# Minibinder design against an EthD family reductase

The target is an EthD family reductase from Actinomycetota, possibly just one domain of it.

Target sequence: MSKEPQTFAKWVVIWNLPPDTDVEAWEEWYWGHHVPLAIKMPGQVKYTVSKVEHVMYGAGYYRIAEQFFPDMDTLLASINSPEGKAVADDAGEFVVDLQLLASVETDVALDN

Starting minibinder sequence: SPLPLILLSFAVMEVAPKDKDDAAEAERLLRKLQPGPTAEAIEEVRALVEKLARKSGDDAAVANLKEEFRKYVEAVERAQ

The predicted pose of the binder on its target:
């Protein structure tokens, strides 16, 4: 019998900084204020943030945030919770080119 | 501010049927509200909200959807 790979619902948030943003100040706000709010969103089982080091092609983005949930219903309930709405509100004018994606993540086994 | 549309989109997708074609239609209608909504696009989304509210058994999600739509329309009117 074949083994089904583990899947999750993944909330993906991708953005740029507004023109003339003081990057150091923005990072202090992000880690000191925004991330603590995002941690409170219910139902997440993993939360990662990344900073884009190189744009190899295309217009590019500054950062990617990923939050993992057991299923899509849990993800949708979380972004609609008071905590999820507070996170969206907190981002406000501090980001541009915002991309918000709800996806199904499949863990693909590697041959190593 | 894109926040009212963002929150409306969250609410729509929470209530939307799991049927692939119906979910895709909801996303298409919401995309028409970007970057600047027309009266016609808003009325199409109003019809969607009413349809979802009639079909859903999740009273809390429906209440949230109606409130976020009301806030979205108010935000658009204030921007005029």
């Amino acid at each position: 019998m074949s083994k089904e790979p583990q899947t999750f619902a993944k909330w993906v948030v991708i953005w740029n900084l507004p023109p003339d943003t003081d990057v150091e100040a923005w990072e202090e706000w992000y880690w000191g204020h925004h991330v603590p709010l995002a941690i409170k969103m219910p139902g997440q089982v993993k939360y990662t943030v990344s900073k884009v080091e190189h744009v190899m092609y295309g217009a590019g983005y500054y950062r990617i945030a990923e939050q993992f949930f057991p299923d899509m219903d849990t993800l949708l309930a979380s972004i609609n919770s008071p905590e999820g709405k507070a996170v969206a509100d907190d981002a406000g004018e501090f980001v541009v080119d915002l991309q918000l994606l709800a996806s199904v993540e499949t863990d693909v086994a590697l041959d190593n | 501010s894109p926040l009212p549309l963002i929150l409306l989109s969250f609410a729509v997708m929470e209530v939307a049927p799991k049927d692939k074609d119906d979910a895709a239609e909801a996303e298409r209608l919401l995309r028409k509200l970007q970057p600047g909504p027309t009266a016609e696009a808003i009325e199409e989304v109003r019809a969607l909200v009413e349809k979802l509210a009639r079909k859903s058994g999740d009273d809390a999600a429906v209440a949230n959807l109606k409130e976020e739509f009301r806030k979205y329309v108010e935000a658009v009117e204030r921007a005029q």

All structures and binding outcomes here are computer predictions, not measurements.

## Trial 1: K18R + E68V

The binder's Lys18, in a loop, and Glu68, in helix 4, form salt bridges with target Asp73 and Lys85 respectively. Does K18R + E68V favour or disfavour predicted binding?

Result: It disfavours predicted binding, so the starting sequence remains the working design. Arg18 keeps the bridge to Asp73, but uncharged Val68 hardly reaches Lys85. That lost charge pair is the likelier cause, though neither replacement is tried alone.

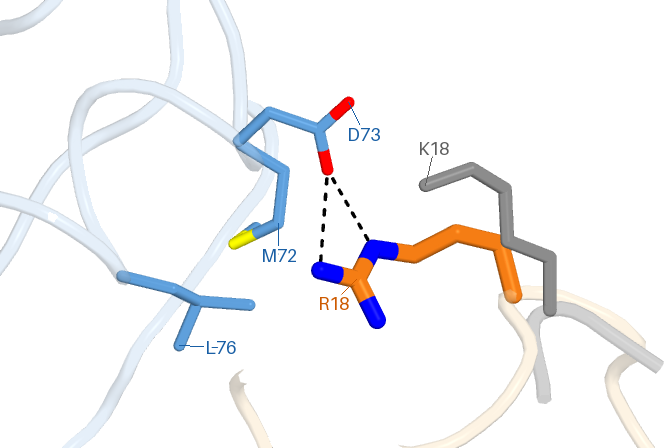
K18R near target Met72, Asp73 and Leu76, with the old side chain gray, the new one orange and target residues blue. Dashes in these pictures mark polar contacts in a single prediction; a bond that most other predictions lack is treated as absent in the text.

## Trial 2: F10Y + N64T

In binder helix 1, Phe10 packs against target Trp11, Ile79 and Leu100, and its backbone hydrogen-bonds to target Asn80. In helix 4, Asn64 hydrogen-bonds to target Asn80 and Lys85. Is F10Y + N64T expected to keep, gain or lose binding?

Result: It is likely to lose binding. Tyr10 keeps the ring's contacts except Leu100, Thr64 makes neither hydrogen bond, and binder Glu14 leaves target Leu76. Either replacement could be responsible.

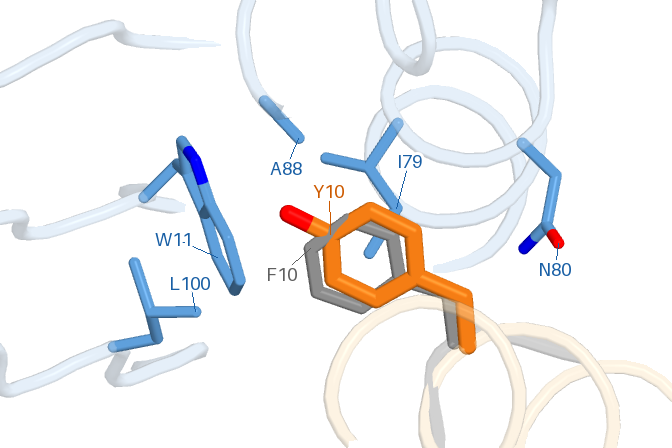
F10Y beside target Trp11, Ile79, Asn80 and Leu100.

## Trial 3: L8F + F10I

Binder Leu8, in helix 1, has no lasting target contact, while Phe10 rests on target Trp11, Ile79 and Leu100. Would L8F + F10I help or hurt the modelled interaction?

Result: It hurts greatly, leaving no reliable modelled placement on the target. Short, branched isoleucine may fit poorly where the ring lay, but Phe8 could also contribute.

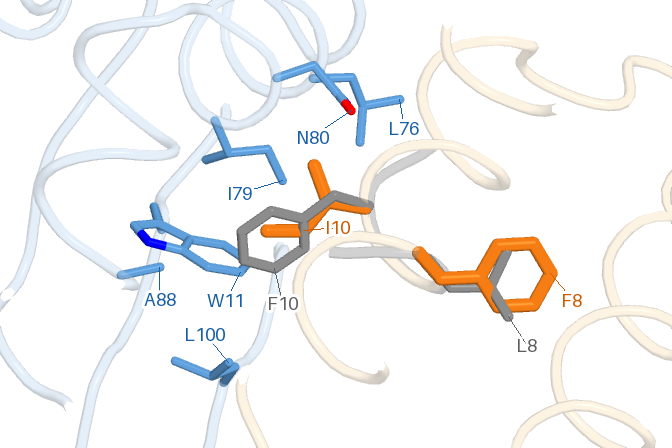
F10I and L8F laid onto the earlier design's pose, near target Trp11, Ile79 and Leu100.

## Trial 4: A11T

Binder Ala11, in helix 1, hydrogen-bonds through its backbone to target Asn80. Is A11T predicted to be a poorer or a better binder than the working design?

Result: It is predicted to be far poorer, and its position on the target becomes uncertain. The backbone's close approach to Asn80 probably suits a small side chain, and threonine is also less favourable in helices than alanine.

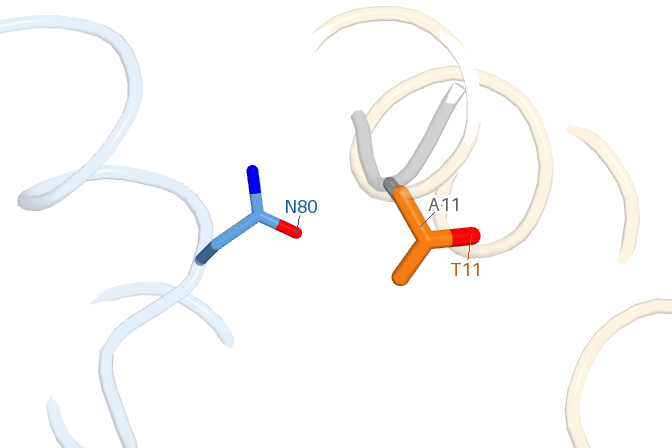
A11T beside target Asn80.

## Trial 5: L3F + F10D

Binder Leu3, early in helix 1, lies against target Ala88 and Asp89, and Phe10 covers target Trp11, Ile79 and Leu100. How is L3F + F10D predicted to bind compared with the working design?

Result: It is predicted to bind far more weakly, with no dependable arrangement of the complex. Aspartate's short, charged side chain seems ill suited to this hydrophobic patch, though the effect of Phe3 cannot be separated.

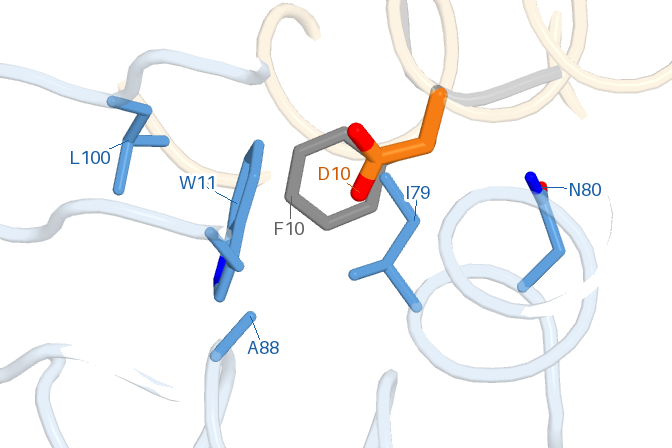
F10D laid onto the earlier design's pose, near target Trp11, Ile79 and Leu100.

## Trial 6: F10L

Here only the binder's Phe10, the ring against target Trp11, Ile79 and Leu100, is replaced. Does F10L favour or disfavour predicted binding?

Result: It strongly disfavours predicted binding, and no convincing docking emerges. Leucine is hydrophobic too, so shape or reach probably matters here.

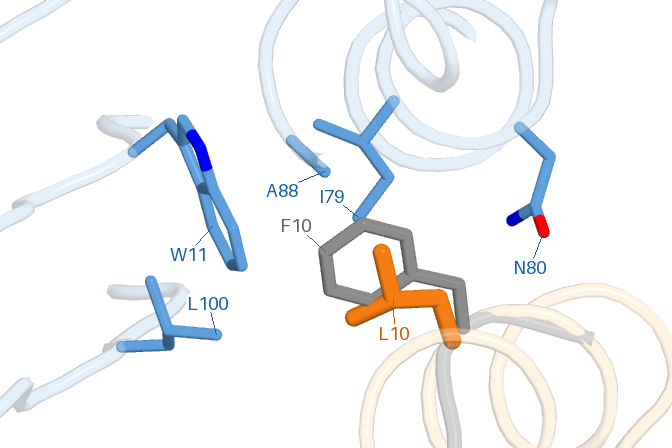
F10L beside target Trp11, Ile79 and Leu100.

## Trial 7: N64Q

Binder Asn64 links target Asn80 and Lys85 through hydrogen bonds. Is N64Q, with the same amide on a longer side chain, expected to keep, gain or lose binding?

Result: It is likely to lose much of its binding. Gln64 only grazes Lys85, both hydrogen bonds disappear, and binder Glu14 comes off target Leu76. The extra carbon apparently puts the amide out of position.

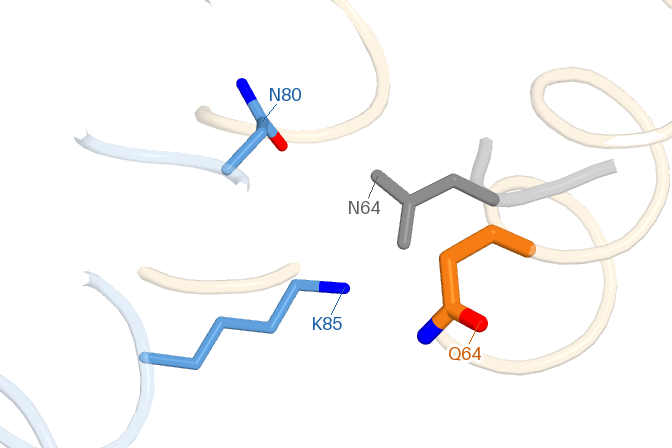
N64Q beside target Asn80 and Lys85.

## Trial 8: L7Y

Binder Leu7, in helix 1, packs against target Lys85. Would L7Y help or hurt the modelled interaction?

Result: It hurts badly, and the binder cannot be modelled in place with confidence. Leucine can nestle along lysine's hydrocarbon stem, where a large, rigid ring may not fit.

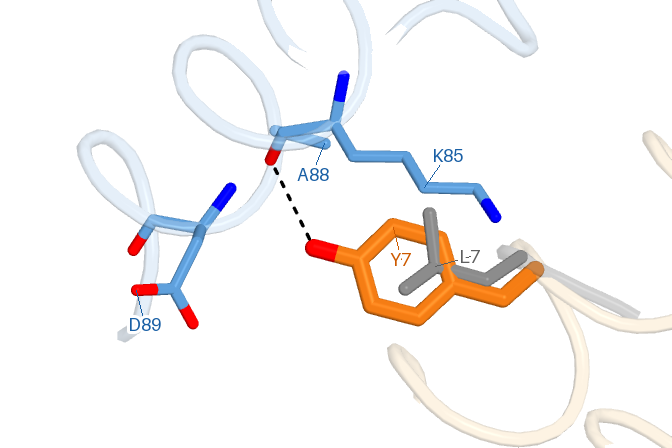
L7Y near target Lys85, Ala88 and Asp89.

## Trial 9: P2R

Binder Pro2, at the start of helix 1, makes no consistent target contact. Is P2R predicted to be a poorer or a better binder than the working design?

Result: It is predicted to be better and becomes the working design. Arg2 hydrogen-bonds to the backbone of target Gly92 and Val95 and packs against Leu98. Its length and hydrogen-bond donors probably let it engage a loop that proline leaves unused.

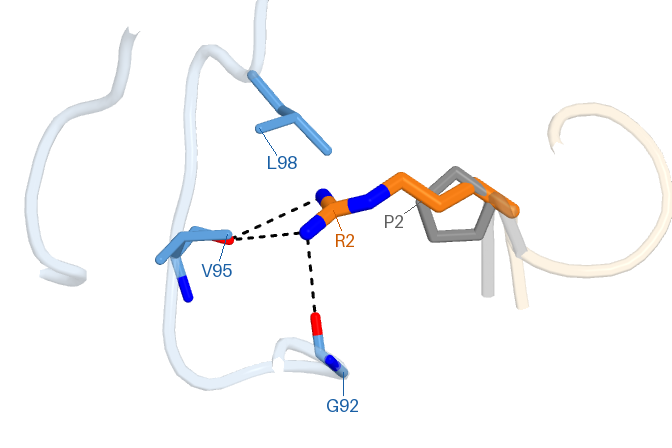
P2R near target Gly92, Val95 and Leu98.

## Trial 10: R2I

Binder Arg2 now contacts target Gly92, Val95 and Leu98. How is R2I predicted to bind compared with the working design?

Result: It is predicted to bind much more weakly. Ile2 holds no stable contact with the target. Like proline, it lacks reach and side-chain donors, which supports the explanation for arginine's advantage.

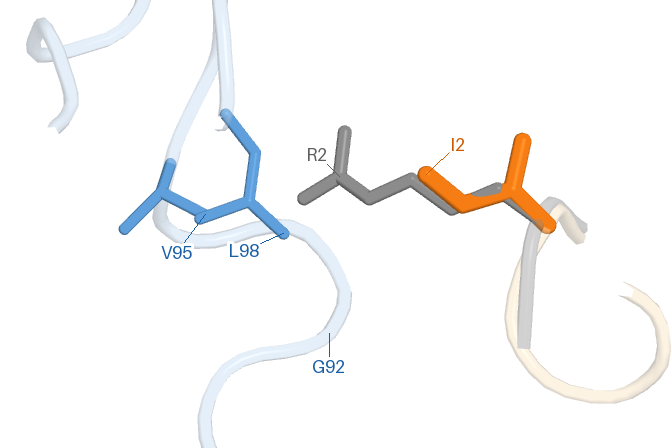
R2I near target Gly92, Val95 and Leu98.

## Trial 11: I6Y + A11N

In binder helix 1, Ile6 rests on target Leu100, and Ala11's backbone bonds to target Asn80. Does I6Y + A11N favour or disfavour predicted binding?

Result: It heavily disfavours predicted binding, leaving the binding mode unresolved. Both replacements add bulk at existing contacts, so either might crowd the interface.

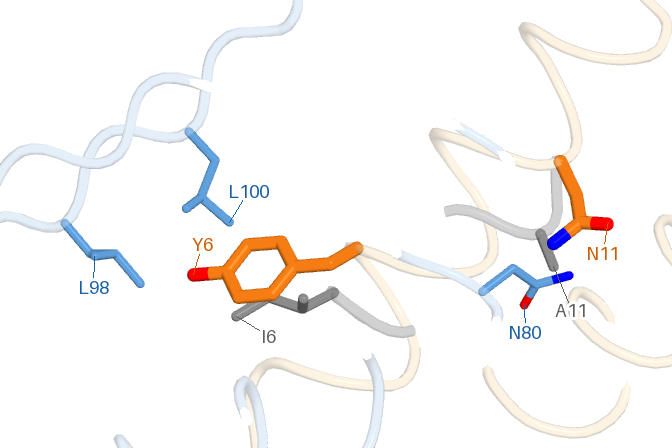
I6Y and A11N near target Asn80, Leu98 and Leu100.

## Trial 12: A39P

Binder Ala39, in helix 3, has no persistent target contact. Is A39P expected to keep, gain or lose binding?

Result: It is likely to keep about the same binding, and the working design is unchanged. Pro39 also stays clear of the target. Proline often disrupts helices but seems tolerated here.

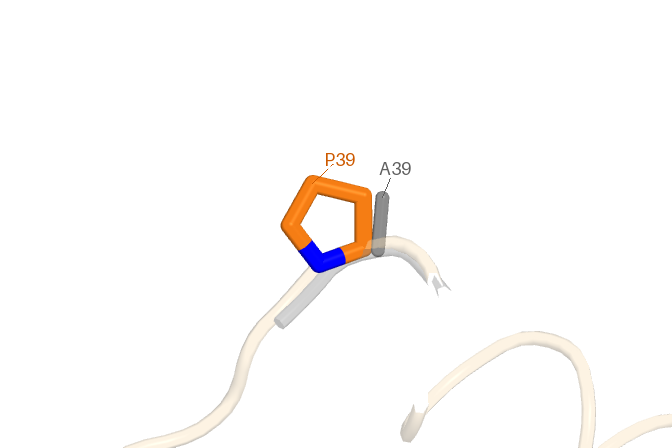
A39P, with no target residue close enough to be drawn.

## Trial 13: M13F + E68K

Binder Met13, in helix 1, just brushes target Leu76, while Glu68 pairs with target Lys85. Would M13F + E68K help or hurt the modelled interaction?

Result: It hurts severely in the prediction. Phe13 still only skims Leu76, Lys68 makes no lasting contact, and binder Glu14 loses Leu76. Turning a salt bridge into a pairing of like charges is a plausible cause, though Phe13 may share the blame.

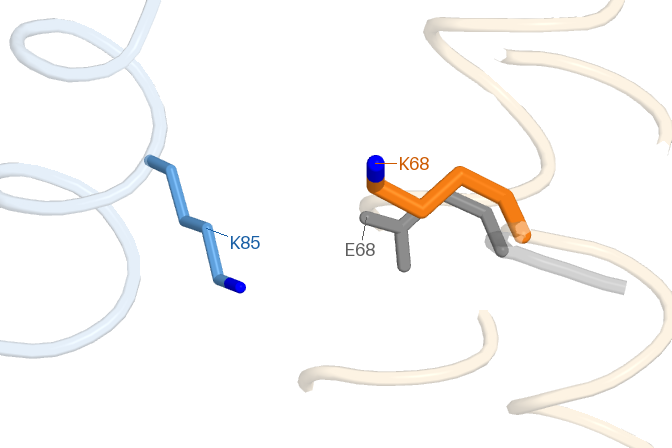
E68K near target Lys85.

## Trial 14: A11R + N64W

The binder's Ala11 backbone and Asn64 both hydrogen-bond to target Asn80, and Asn64 also bonds to target Lys85. Is A11R + N64W predicted to be a poorer or a better binder than the working design?

Result: It is predicted to be much poorer. Arg11 packs against Asn80 and hydrogen-bonds to it, but Trp64 finds no regular partner. Binder Glu14 loses target Leu76 and Asn80, and Glu68 loses its salt bridge. The added bulk may push the surfaces apart.

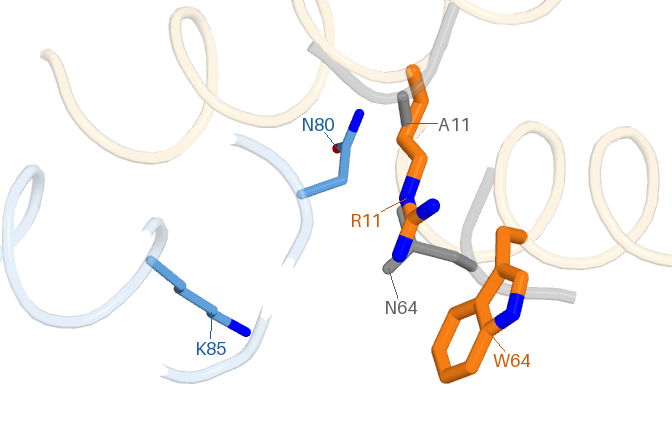
A11R and N64W near target Asn80 and Lys85.

## Trial 15: F10M + P17Y

Binder Phe10 sits on target Trp11, Ile79 and Leu100, while Pro17, at the end of helix 1, has no sustained target contact. How is F10M + P17Y predicted to bind compared with the working design?

Result: It is predicted to bind more tightly, and both replacements enter the working design. Tyr17 packs against target Met72, Asp73 and Leu76 and hydrogen-bonds to Asp73. Met10 keeps only Ile79 and the backbone bond to Asn80. Binder Arg2 gains packing on target Val95, and Glu14 gains a hydrogen bond to Asn80.

Tyrosine plausibly extends the interface, while flexible, unbranched methionine may fit where leucine does not. Neither can be credited alone.

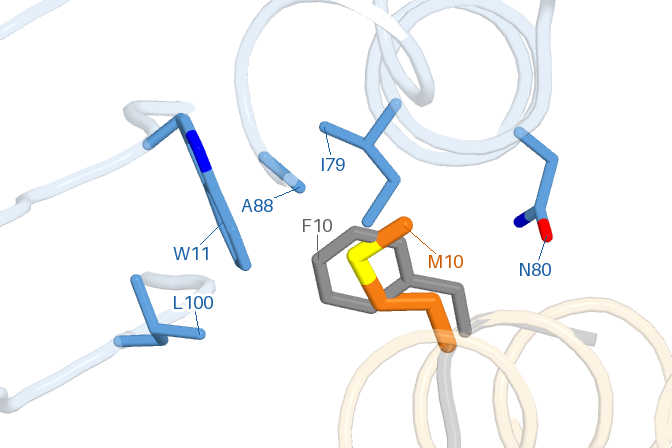
F10M beside target Trp11, Ile79, Asn80 and Leu100.

## Trial 16: N64I

Binder Asn64 still hydrogen-bonds to target Asn80 and Lys85. Does N64I favour or disfavour predicted binding?

Result: It sharply disfavours predicted binding. Ile64 scarcely meets Lys85, and binder Arg2 loses its packing on target Val95. Isoleucine's side chain cannot form hydrogen bonds, which probably explains the loss.

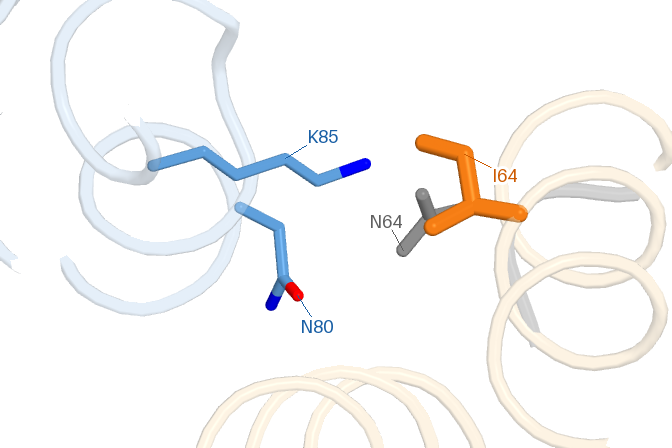
N64I beside target Asn80 and Lys85.

## Trial 17: L7I + E14S

Binder Leu7 lies along target Lys85. Glu14, also in helix 1, packs against target Leu76 and Asn80 and hydrogen-bonds to the latter. Is L7I + E14S expected to keep, gain or lose binding?

Result: It is likely to lose binding, although binder Met10 picks up target Trp11. Ile7 retains Lys85, but Ser14 makes only glancing contact with Leu76 and Asn80. Serine's short reach is the likelier cause, though it is not isolated.

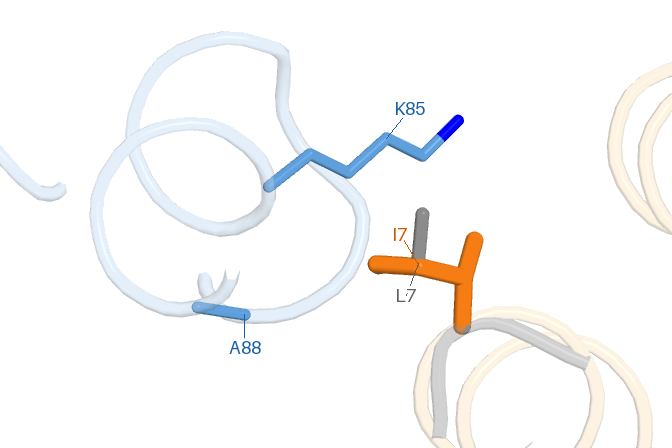
L7I near target Lys85 and Ala88.

## Trial 18: M10E + Y17F

Binder Met10 packs against target Ile79, and Tyr17 covers target Met72, Asp73 and Leu76 while hydrogen-bonding to Asp73. Would M10E + Y17F help or hurt the modelled interaction?

Result: It hurts the predicted interaction. Glu10 keeps Ile79 and the backbone bond to Asn80. Phe17 keeps the packing but lacks the hydroxyl that bonds to Asp73. Binder Arg2's packing on target Val95 and Glu14's bond to Asn80 also go. The missing hydroxyl, the charge beside Ile79, or both could be responsible.

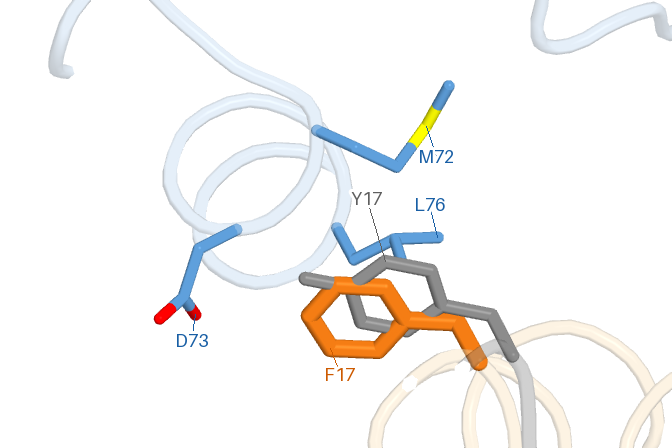
Y17F beside target Met72, Asp73 and Leu76.

## What this target wants from a binder

The best design carries P2R + F10M + P17Y. It is predicted to bind far better than the starting design, through a confidently modelled interface.

Final sequence: SRLPLILLSMAVMEVAYKDKDDAAEAERLLRKLQPGPTAEAIEEVRALVEKLARKSGDDAAVANLKEEFRKYVEAVERAQ

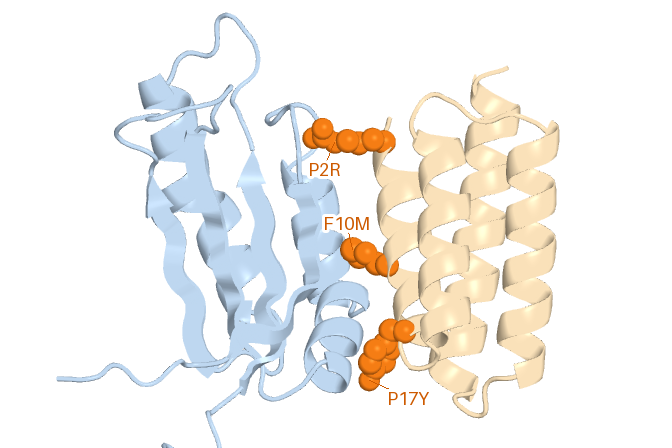
The final complex, with the target pale blue, the binder pale orange and the side chains that differ from the start as orange spheres.

The predictions favour an interface carried by binder helix 1, with support at both ends: arginine at position 2 for the target's Gly92 and Val95 backbone, and tyrosine at 17, alongside Lys18, for the region around target Asp73. Between them, aliphatic Leu3, Ile6 and Leu7 cover target Ala88, Leu100 and Lys85. Position 10 suits methionine, at least alongside Tyr17, or phenylalanine against target Ile79.

Around target Asn80 and Lys85, the predictions favour precise polar contacts: small Ala11 with its backbone bond, long Glu14, the short amide of Asn64 and the negative charge of Glu68.

They argue against tyrosine at 7, leucine at 10, isoleucine at 2 and every tested alternative to Ala11 or Asn64. With less certainty, because the replacements come in pairs, they also discourage aromatic rings at 3 and 6, isoleucine or acidic residues at 10, shortening Glu14, removing Tyr17's hydroxyl and losing the negative charge at 68.